# Nanobody replacements against a putative MipA-family protein

The target is a putative MipA-family protein from Rhodobacterales.

Target sequence: MKIDQMQKMLAGPIVLMLLAGTSAPALAEDQLISGMVGGGLSYGSTFLGSDESEVGFIPLIDLEIGRYGFLNQRGIGLQNSTTLQNGELSYGLGIGYDFEERISKDDARLNGLPDVKAGALATLFMEYDVGRLTYGFEVQRGLSDDGPEGTRAKLYGTYRSQFGNSNRVQVSATPYLALADDAWMDAFFGITGDQALASGLAAFDPGAGLAQAGVTLTGSYALTERTILFTSLDLSTLAGDAKDSSVSFEDTQVSISTGVLFRL

Starting nanobody, numbered sequentially along the chain: QVKLQQSGGGLVQPGGSLRLSCAASESGSYWSIMGWYRQAPGNQRELVATIRSDGSTNYADSVKGRFTISRDNAKNTVYLQMNNLEPGDTAVYYCNLKDEWVFQRRRNYWGQGTQVTVSS

A model of the two together, with the target as the first chain:
């Protein structure tokens, strides 16, 4: 993920959307905007399927805006929830940004292939939260002319726990499966005959299906009422046709992120 | 999941005192905020007082100096000591727990409500 892309995204349209959301009527001392913001560093694959790693800067944003608004890693949007039996059903939609890209000039092995660029996403999600478990699914569809068209769906379950003095430590584990349609698979893992000639990589025609399976582990520690240390580890493997593509130089994908968040 | 059980309340004369209690079935996160809200008939629910896990408090101007919020972390219980009560304090009082998890949806729990009536 490139820092200047994030800064451009955050400086313009997100500030405007947050200001528009602050027009809600003042209510009895509840905050209009709540949550946490911060930043950190990540270390992980240069692109999905790469055997090379890089360090990047990441923003860490987890905000709720009024009764229905959110701004987080899914993007900006609207959400709602309702009680269902012994748990809570949450659902929402929004506009996000896919920072996953593969730029051919950055790796000689990709010469002759088109770029897979970062771009805007439409997002839908649904979660059922009961006890220490959350079951969820998320559907994302590309909106950018230059980015991959297509749809990716993620099915996941999260187990969470907290401990330590006054529950200062929070941890979670989120196994997941990622599925993609033909368009998304073709954009990331497809190599046409012409592209094979230009690049020297074997032609490959992937189909829709399971692209990735993995687990995300998180840990956080409350230093103070306002300062939180955060670490995330993602371990995954490419699967199905994503694994078999000539651009998949490494099936195993590992990333680690760490940073600091500040509560508002 | 987290259940808030309130106790206390009732009828009291002006100038009197009451103490409300609210027990949570489990502790919230370090960043959790417990508090009291009240709702008089025909009005919106309004904040009375909050307390954070480190003991820091916030009070509505209308109750400052008369009400004291406190928290017993060992019992997962929050209290509201209400002194020098006025007829304007008459309302249903609700206990609240706002629980926050990093990169997860904020959880908001309410107690069942306790009537407080200040009448001569």
């Amino acid at each position: 993920m490139k820092i200047d892309q994030m800064q451009k995204m955050l400086a313009g349209p997100i500030v405007l959307m947050l200001l528009a959301g602050t027009s809600a009527p003042a209510l009895a001392e509840d905050q209009l905007i709540s949550g946490m913001v911060g930043g950190g560093l990540s270390y992980g694959s240069t692109f999905l399927g790469s055997d090379e790693s890089e360090v990047g800067f990441i923003p860490l944003i987890d905000l709720e805006i009024g009764r229905y608004g959110f701004l987080n890693q899914r993007g900006i949007g609207l959400q709602n929830s309702t009680t269902l039996q012994n748990g809570e059903l949450s659902y929402g939609l929004g506009i996000g940004y896919d920072f996953e890209e593969r730029i051919s000039k950055d790796d000689a092995r990709l010469n002759g292939l088109p770029d897979v660029k970062a771009g805007a996403l439409a997002t839908l999600f649904m979660e059922y939260d009961v006890g220490r478990l959350t079951y969820g699914f998320e559907v994302q569809r590309g909106l950018s002319d230059d980015g991959p068209e297509g749809t990716r769906a993620k099915l996941y379950g999260t187990y969470r726990s907290q401990f330590g003095n006054s529950n200062r430590v929070q941890v979670s584990a989120t196994p997941y499966l990622a599925l993609a349609d033909d368009a998304w698979m073709d954009a990331f893992f497809g190599i046409t005959g012409d592209q094979a000639l230009a690049s020297g990589l074997a032609a490959f025609d992937p189909g829709a299906g399971l692209a990735q399976a993995g687990v995300t582990l998180t840990g956080s520690y409350a230093l103070t009422e306002r300062t939180i240390l955060f670490t995330s580890l993602d371990l995954s493997t490419l699967a199905g046709d994503a694994k078999d593509s000539s651009v998949s130089f490494e099936d195993t994908q590992v990333s680690i992120s760490t940073g600091v968040l500040f509560r508002l | 999941q987290v259940k808030l059980q309130q106790s206390g309340g009732g009828l009291v004369q002006p100038g009197g005192s009451l103490r409300l209690s609210c027990a949570a079935s489990e502790s919230g996160s370090y960043w959790s905020i417990m508090g009291w809200y009240r709702q008089a008939p025909g009005n919106q629910r309004e904040l009375v007082a909050t307390i954070r896990s480190d003991g820091s408090t916030n009070y509505a101007d209308s109750v400052k100096g008369r009400f004291t919020i406190s928290r017993d972390n060992a019992k997962n219980t929050v209290y509201l000591q209400m002194n020098n009560l006025e007829p304007g304090d008459t309302a249903v009082y609700y206990c609240n727990l706002k629980d926050e998890w990093v990169f997860q949806r904020r959880r908001n729990y309410w107690g069942q409500g306790t009537q407080v009536t200040v009448s001569s």

All structures and binding outcomes here are predicted, not measured.

## CDR1 and the target loop around N167

Step 1 tries S29->P + W31->R + R105->H, and predicted binding is about level with the starting design, which stays the reference. R31 hydrogen-bonds to target Q170 but brings a positive charge near target R263. H105 gives up the arginine's salt bridges to target E88 and D129, while binder Q104 and R107 pick up contacts. Gains and losses may simply cancel.

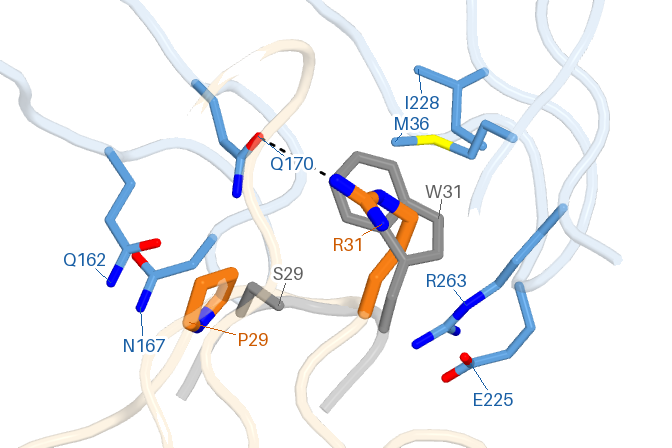
W31->R and S29->P, with old side chains gray, new ones orange, and target residues such as Q162, Q170 and R263 blue. Throughout, dashed lines are the polar contacts of just the one model drawn; some don't hold up in repeat predictions, and the text doesn't count them.

In step 2, the S29->Q + S53->N variant is expected to bind more strongly, and it becomes the reference. Q29 rests against target S166 and N167, which serine only grazed, and binder W31 gains a hydrogen bond to that loop. N53 loses the serine's hydrogen bond to target E225, and binder residues 27, 28 and 30 lose bonds to target N167, so the contacts only partly explain the gain.

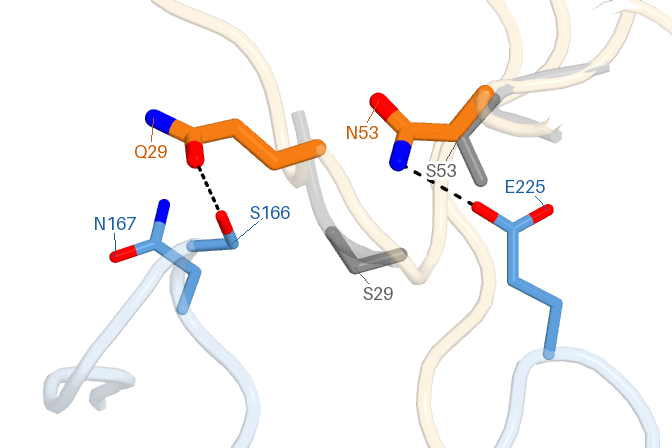
S29->Q and S53->N near target S166, N167 and E225, with the old binder laid onto the new pose.

Step 3 introduces Q29->P + W31->L + E100->V, which raises predicted affinity and is carried forward. L31 fits against target A222, E225, I228 and R263, adding a backbone hydrogen bond to the last. P29 lies against target Q162, and binder G28 and Y30 regain their backbone bonds to target N167. V100 keeps its backbone bond to target Q170 but gives up the salt bridge to target R263. A smaller residue at 31 and a rigid one at 29 may together seat CDR1 better.

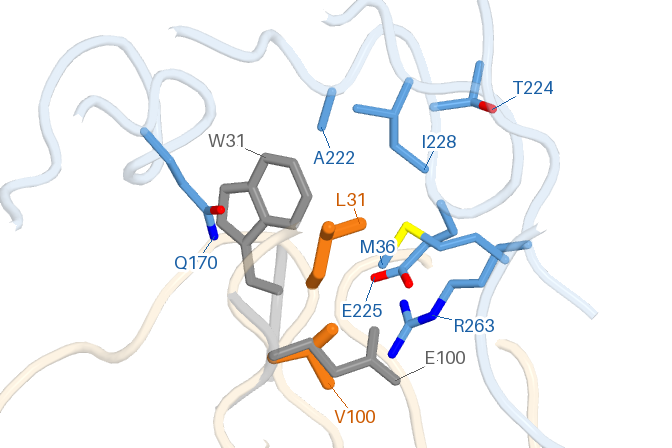
W31->L and E100->V among target Q170, A222, I228 and R263.

## Binder Y30 and the CDR3 loop

Step 4 tests Y30->M + N58->D + F103->Y + R107->Y, and modelled binding is far weaker than the reference's. Methionine still touches target R168, A222 and E225, but lacks the tyrosine's hydrogen bonds to target R168 and N167. Y107 trades a salt bridge with target D129 for hydrogen bonds, Y103 adds a bond to the backbone of target I61, and D58 has no stable partner. Position 30 is a plausible cause, though not an isolated one.

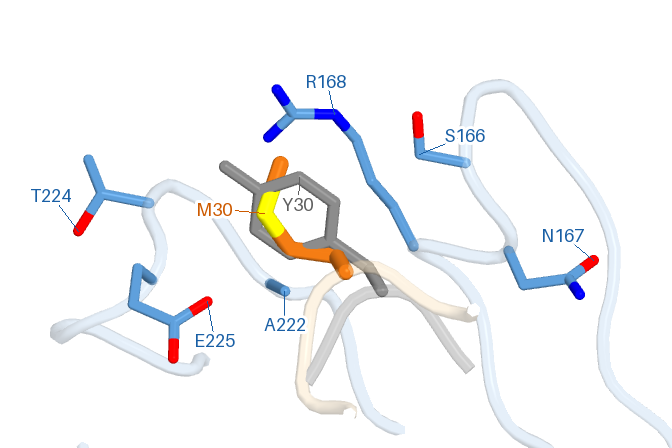
Y30->M beside target S166, N167, R168 and A222.

The step 5 variant, P29->D + Y30->A, is expected to bind more weakly than the reference. Alanine keeps the backbone bond to target S166 and still touches target R168, but cannot reach across to target A222, T224 and E225. D29 gains a hydrogen bond to target Q170, apparently too little to make up for losing both the aromatic ring and the proline.

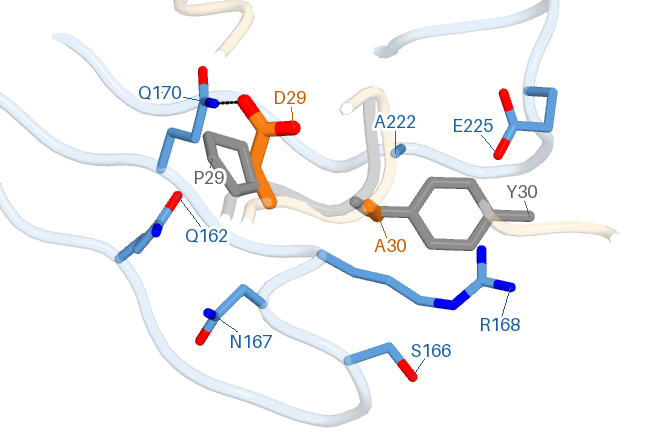
Y30->A and P29->D with target Q162, R168, Q170 and A222.

Introducing G28->P + K98->Y + Q104->H + R106->P in step 6 increases predicted affinity, making this the reference. Y98 reaches target A28, where lysine had no lasting contact, and H104 settles against target R160. P28 keeps the backbone bond to target N167, while P106 stays on target E64 but loses the salt bridge to target D62. Binder E26 also gains a salt bridge to target R132. Added packing and stiffer loops could both contribute.

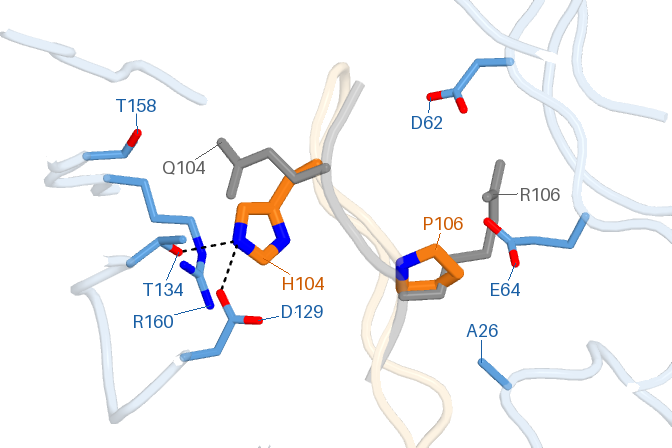
Q104->H and R106->P near target D62, E64 and R160.

Step 7 assesses Y30->V + F103->N, and computed binding is weaker. V30 keeps contact with target R168 but no longer spans to target A222, T224 and E225. N103 leaves the largely hydrophobic patch of target L60, T218, F230 and L261. The binder also shifts on the target, so the loss is hard to assign to either replacement.

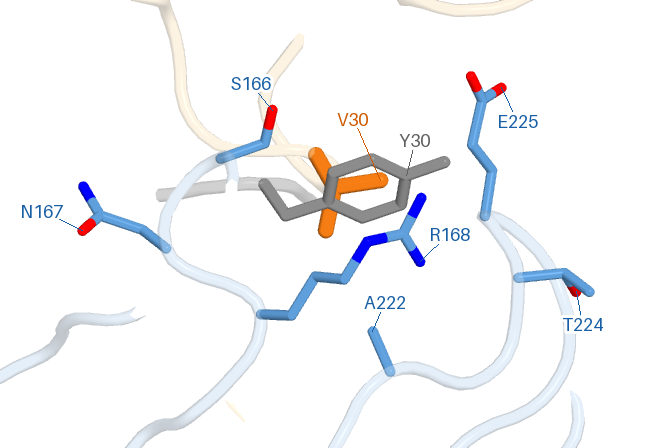
Y30->V facing target S166, R168, A222 and T224.

In step 8, S27->H + W101->Y is predicted to bind less well than the reference. Y101 retains most of the tryptophan's neighbours and adds hydrogen bonds to the target backbone, but loses target R132, whose salt bridge with binder E26 also disappears. H27 keeps the backbone bond to target N167 while dropping the serine's other hydrogen bonds. The new bonds apparently do not repay these losses.

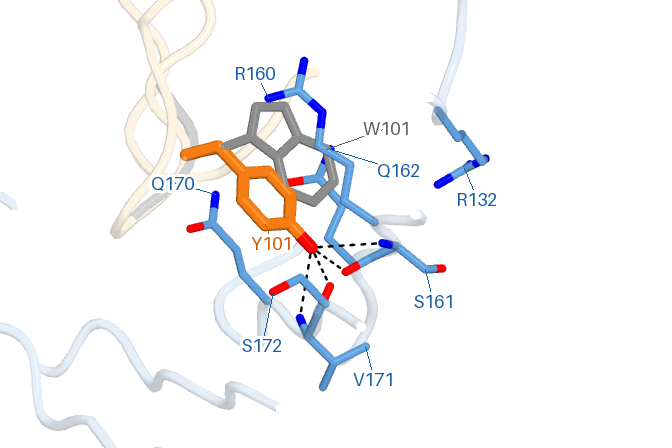
W101->Y among target R132, R160, S161 and V171.

Step 9 brings in Y30->F + V102->A + F103->K, and predicted affinity falls sharply. The complex cannot be placed reliably, so there are no new contacts to read. Chemically, the replacements remove the hydroxyl at 30, shrink the side chain that met target M36 and S220, and put a charge where phenylalanine lay against target L60, F230 and L261. Any of these could matter.

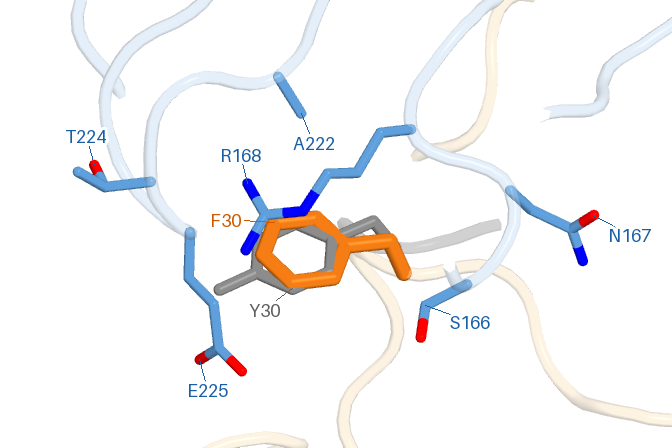
Y30->F with target S166, N167, R168 and E225.

## The target surfaces around I228, F230 and E29

Step 10 examines L31->F + I33->T, whose modelled binding is far weaker than the reference's. F31 touches much the same target residues as leucine, while T33 loses the isoleucine's contact with target E29. Binder Y30, though unchanged, loses its backbone bonds to target S166 and N167. The larger ring at 31 may push its neighbour out of register.

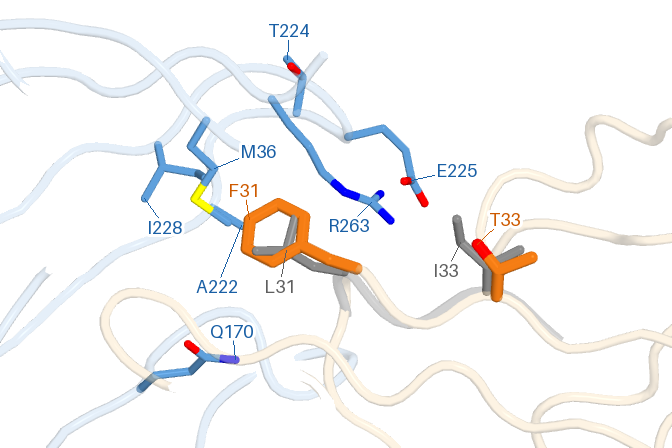
L31->F and I33->T near target A222, E225, I228 and R263.

The step 11 variant, P29->N + N53->G + F103->G + H104->Q, is expected to bind about as well as the reference, which is kept. Contacts with target Q162, E225, R160 and the hydrophobic patch around F230 all fade at these positions, while binder R107 gains a salt bridge to target D129. The contacts do not readily explain the tie, but it suggests that the F103 ring is dispensable here.

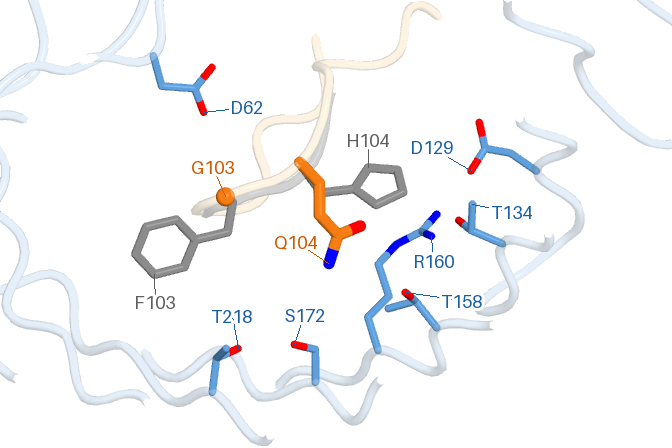
H104->Q and F103->G near target D62, R160 and T218.

Making P28->Y + N58->H + V100->H in step 12 lowers predicted affinity. H100 adds contact with target M36 and a hydrogen bond to target R263, and Y28 keeps the backbone bond to target N167. However, H58 finds no steady partner, binder S27 loses its backbone bond to target N167, and binder I33 and T50 lose interactions with target E29. These indirect losses may outweigh the local gain.

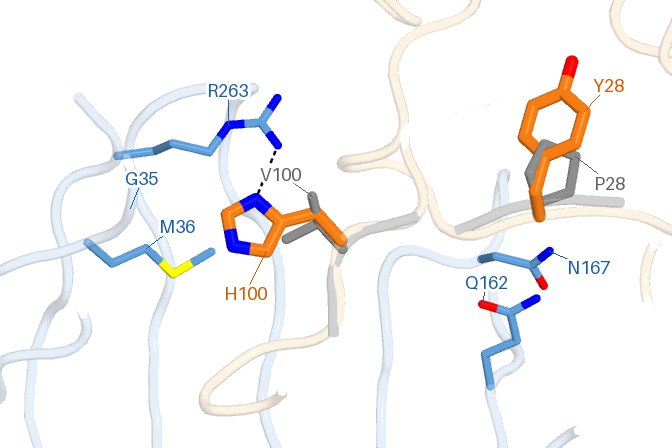
V100->H and P28->Y with target M36, N167 and R263.

Step 13 tests I33->K + P106->S, and computed binding is weaker. Lysine might seem a natural partner for target E29, but it forms no salt bridge and gives up the isoleucine's packing there. Binder T50 and R52 lose their hold on that glutamate too, and S106 lets go of target E64. Either site could account for the drop.

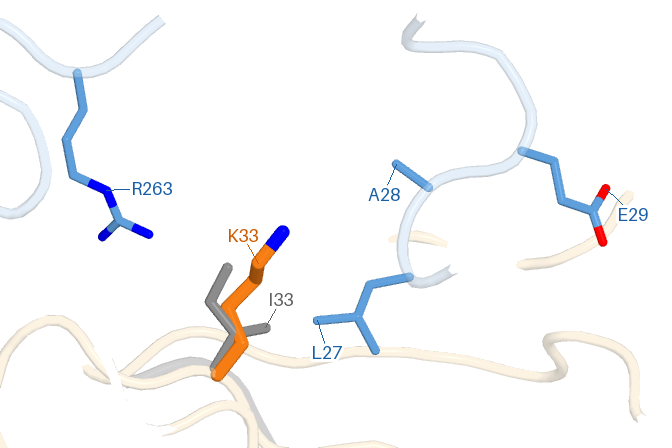
I33->K beside target L27, A28, E29 and R263.

In step 14, L31->I + T50->N + N58->G + P106->M is expected to bind more weakly than the reference. I31 loses target A222, N50 moves from target E29 to L27, G58 only skims that leucine, and M106 exchanges target E64 for G35. Binder I33, R52 and Y98 also lose contacts with target A28 and E29, again suggesting that this stretch contributes.

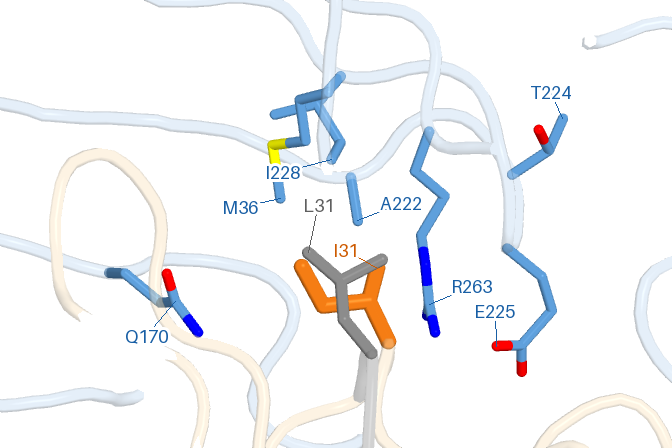
L31->I among target A222, E225, I228 and R263.

## CDR1 between target S166 and E225

Step 15 introduces S27->N + P29->V + L31->Y + N108->I, which reduces predicted affinity. Y31 adds hydrogen bonds to the backbone of target T224 and T227, yet binder Y30 loses its backbone pairing with target S166 and N167, as it did beside F31. N27 also loses the serine's hydrogen bonds, while V29 and I108 change little. A ring at 31 may gain its contacts at its neighbour's expense.

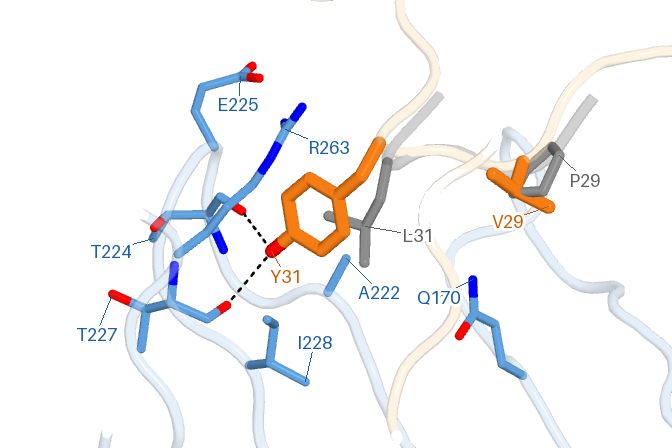
L31->Y and P29->V with target T224, T227, I228 and R263.

Step 16 assesses Y30->N + L31->Y + W101->F + R107->S, and modelled binding is far weaker. N30 still touches target R168 and A222 but makes none of the tyrosine's hydrogen bonds. F101 loses target R132 and Q162, and S107 hardly reaches target E88. Y31 adds a hydrogen bond to target Q170, seemingly too little to offset losses in both loops.

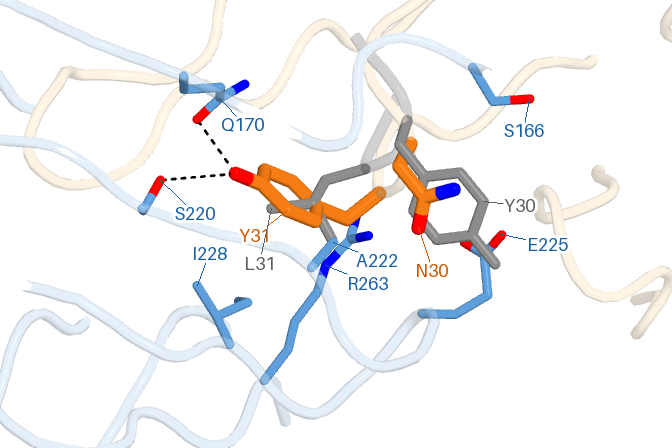
L31->Y and Y30->N near target S166, Q170, A222 and E225.

The step 17 variant, E26->D + Y30->R, is predicted to bind far more weakly than the reference. The shorter D26 loses the salt bridge to target R132. R30 keeps the backbone bond to target S166 but puts a positive charge beside target R168, where tyrosine made a hydrogen bond. Lost attraction and added repulsion probably act together.

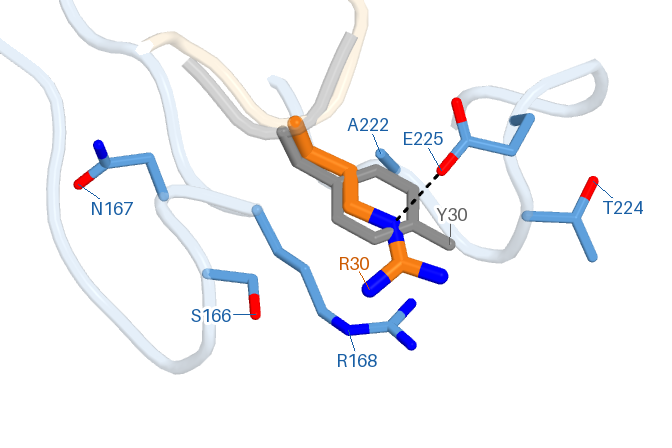
Y30->R beside target S166, N167, R168 and A222.

## The whole interface

The best design is the one from step 6, with predicted binding far stronger than the start's and a confidently modelled interface. Relative to the start, it carries G28->P + S29->P + W31->L + S53->N + K98->Y + E100->V + Q104->H + R106->P.

Final sequence: QVKLQQSGGGLVQPGGSLRLSCAASESPPYLSIMGWYRQAPGNQRELVATIRNDGSTNYADSVKGRFTISRDNAKNTVYLQMNNLEPGDTAVYYCNLYDVWVFHRPRNYWGQGTQVTVSS

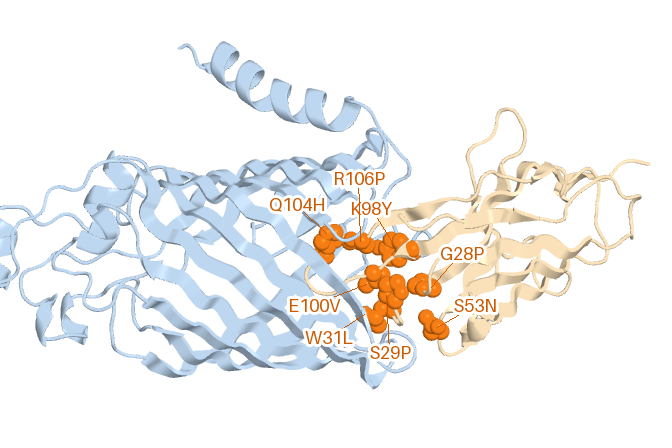
The final complex, with the target pale blue, the binder pale orange, and side chains that differ from the start as orange spheres.

In CDR1, the predictions favor a backbone paired with target S166 and N167, and a tyrosine at 30 that hydrogen-bonds to target R168 while reaching across to A222, T224 and E225. Every variant lacking that tyrosine fares worse, although none changes it alone. Around it, the favored binder has leucine at 31 against target A222 and I228, prolines at 28 and 29, a small hydrogen-bonding serine at 27, and a glutamate at 26 long enough to reach target R132.

Beyond CDR1's tip, they favor keeping binder I33, T50 and R52 gathered around target E29. In CDR3, that extends to a broad aromatic W101 across target R132 and R160 to Q162, valines at 100 and 102 with backbone bonds to target Q170, and Y98, H104 and P106, which arrive as a group. Binder F103 covers a hydrophobic patch, but glycine is tolerated there in one combination.

The predictions argue against small or positively charged residues at binder position 30, bulky rings at 31, and changes that loosen the grip on target E29. Extra hydrogen bonds or salt bridges are a poor guide on their own: improved designs give some up, and several weaker ones add them.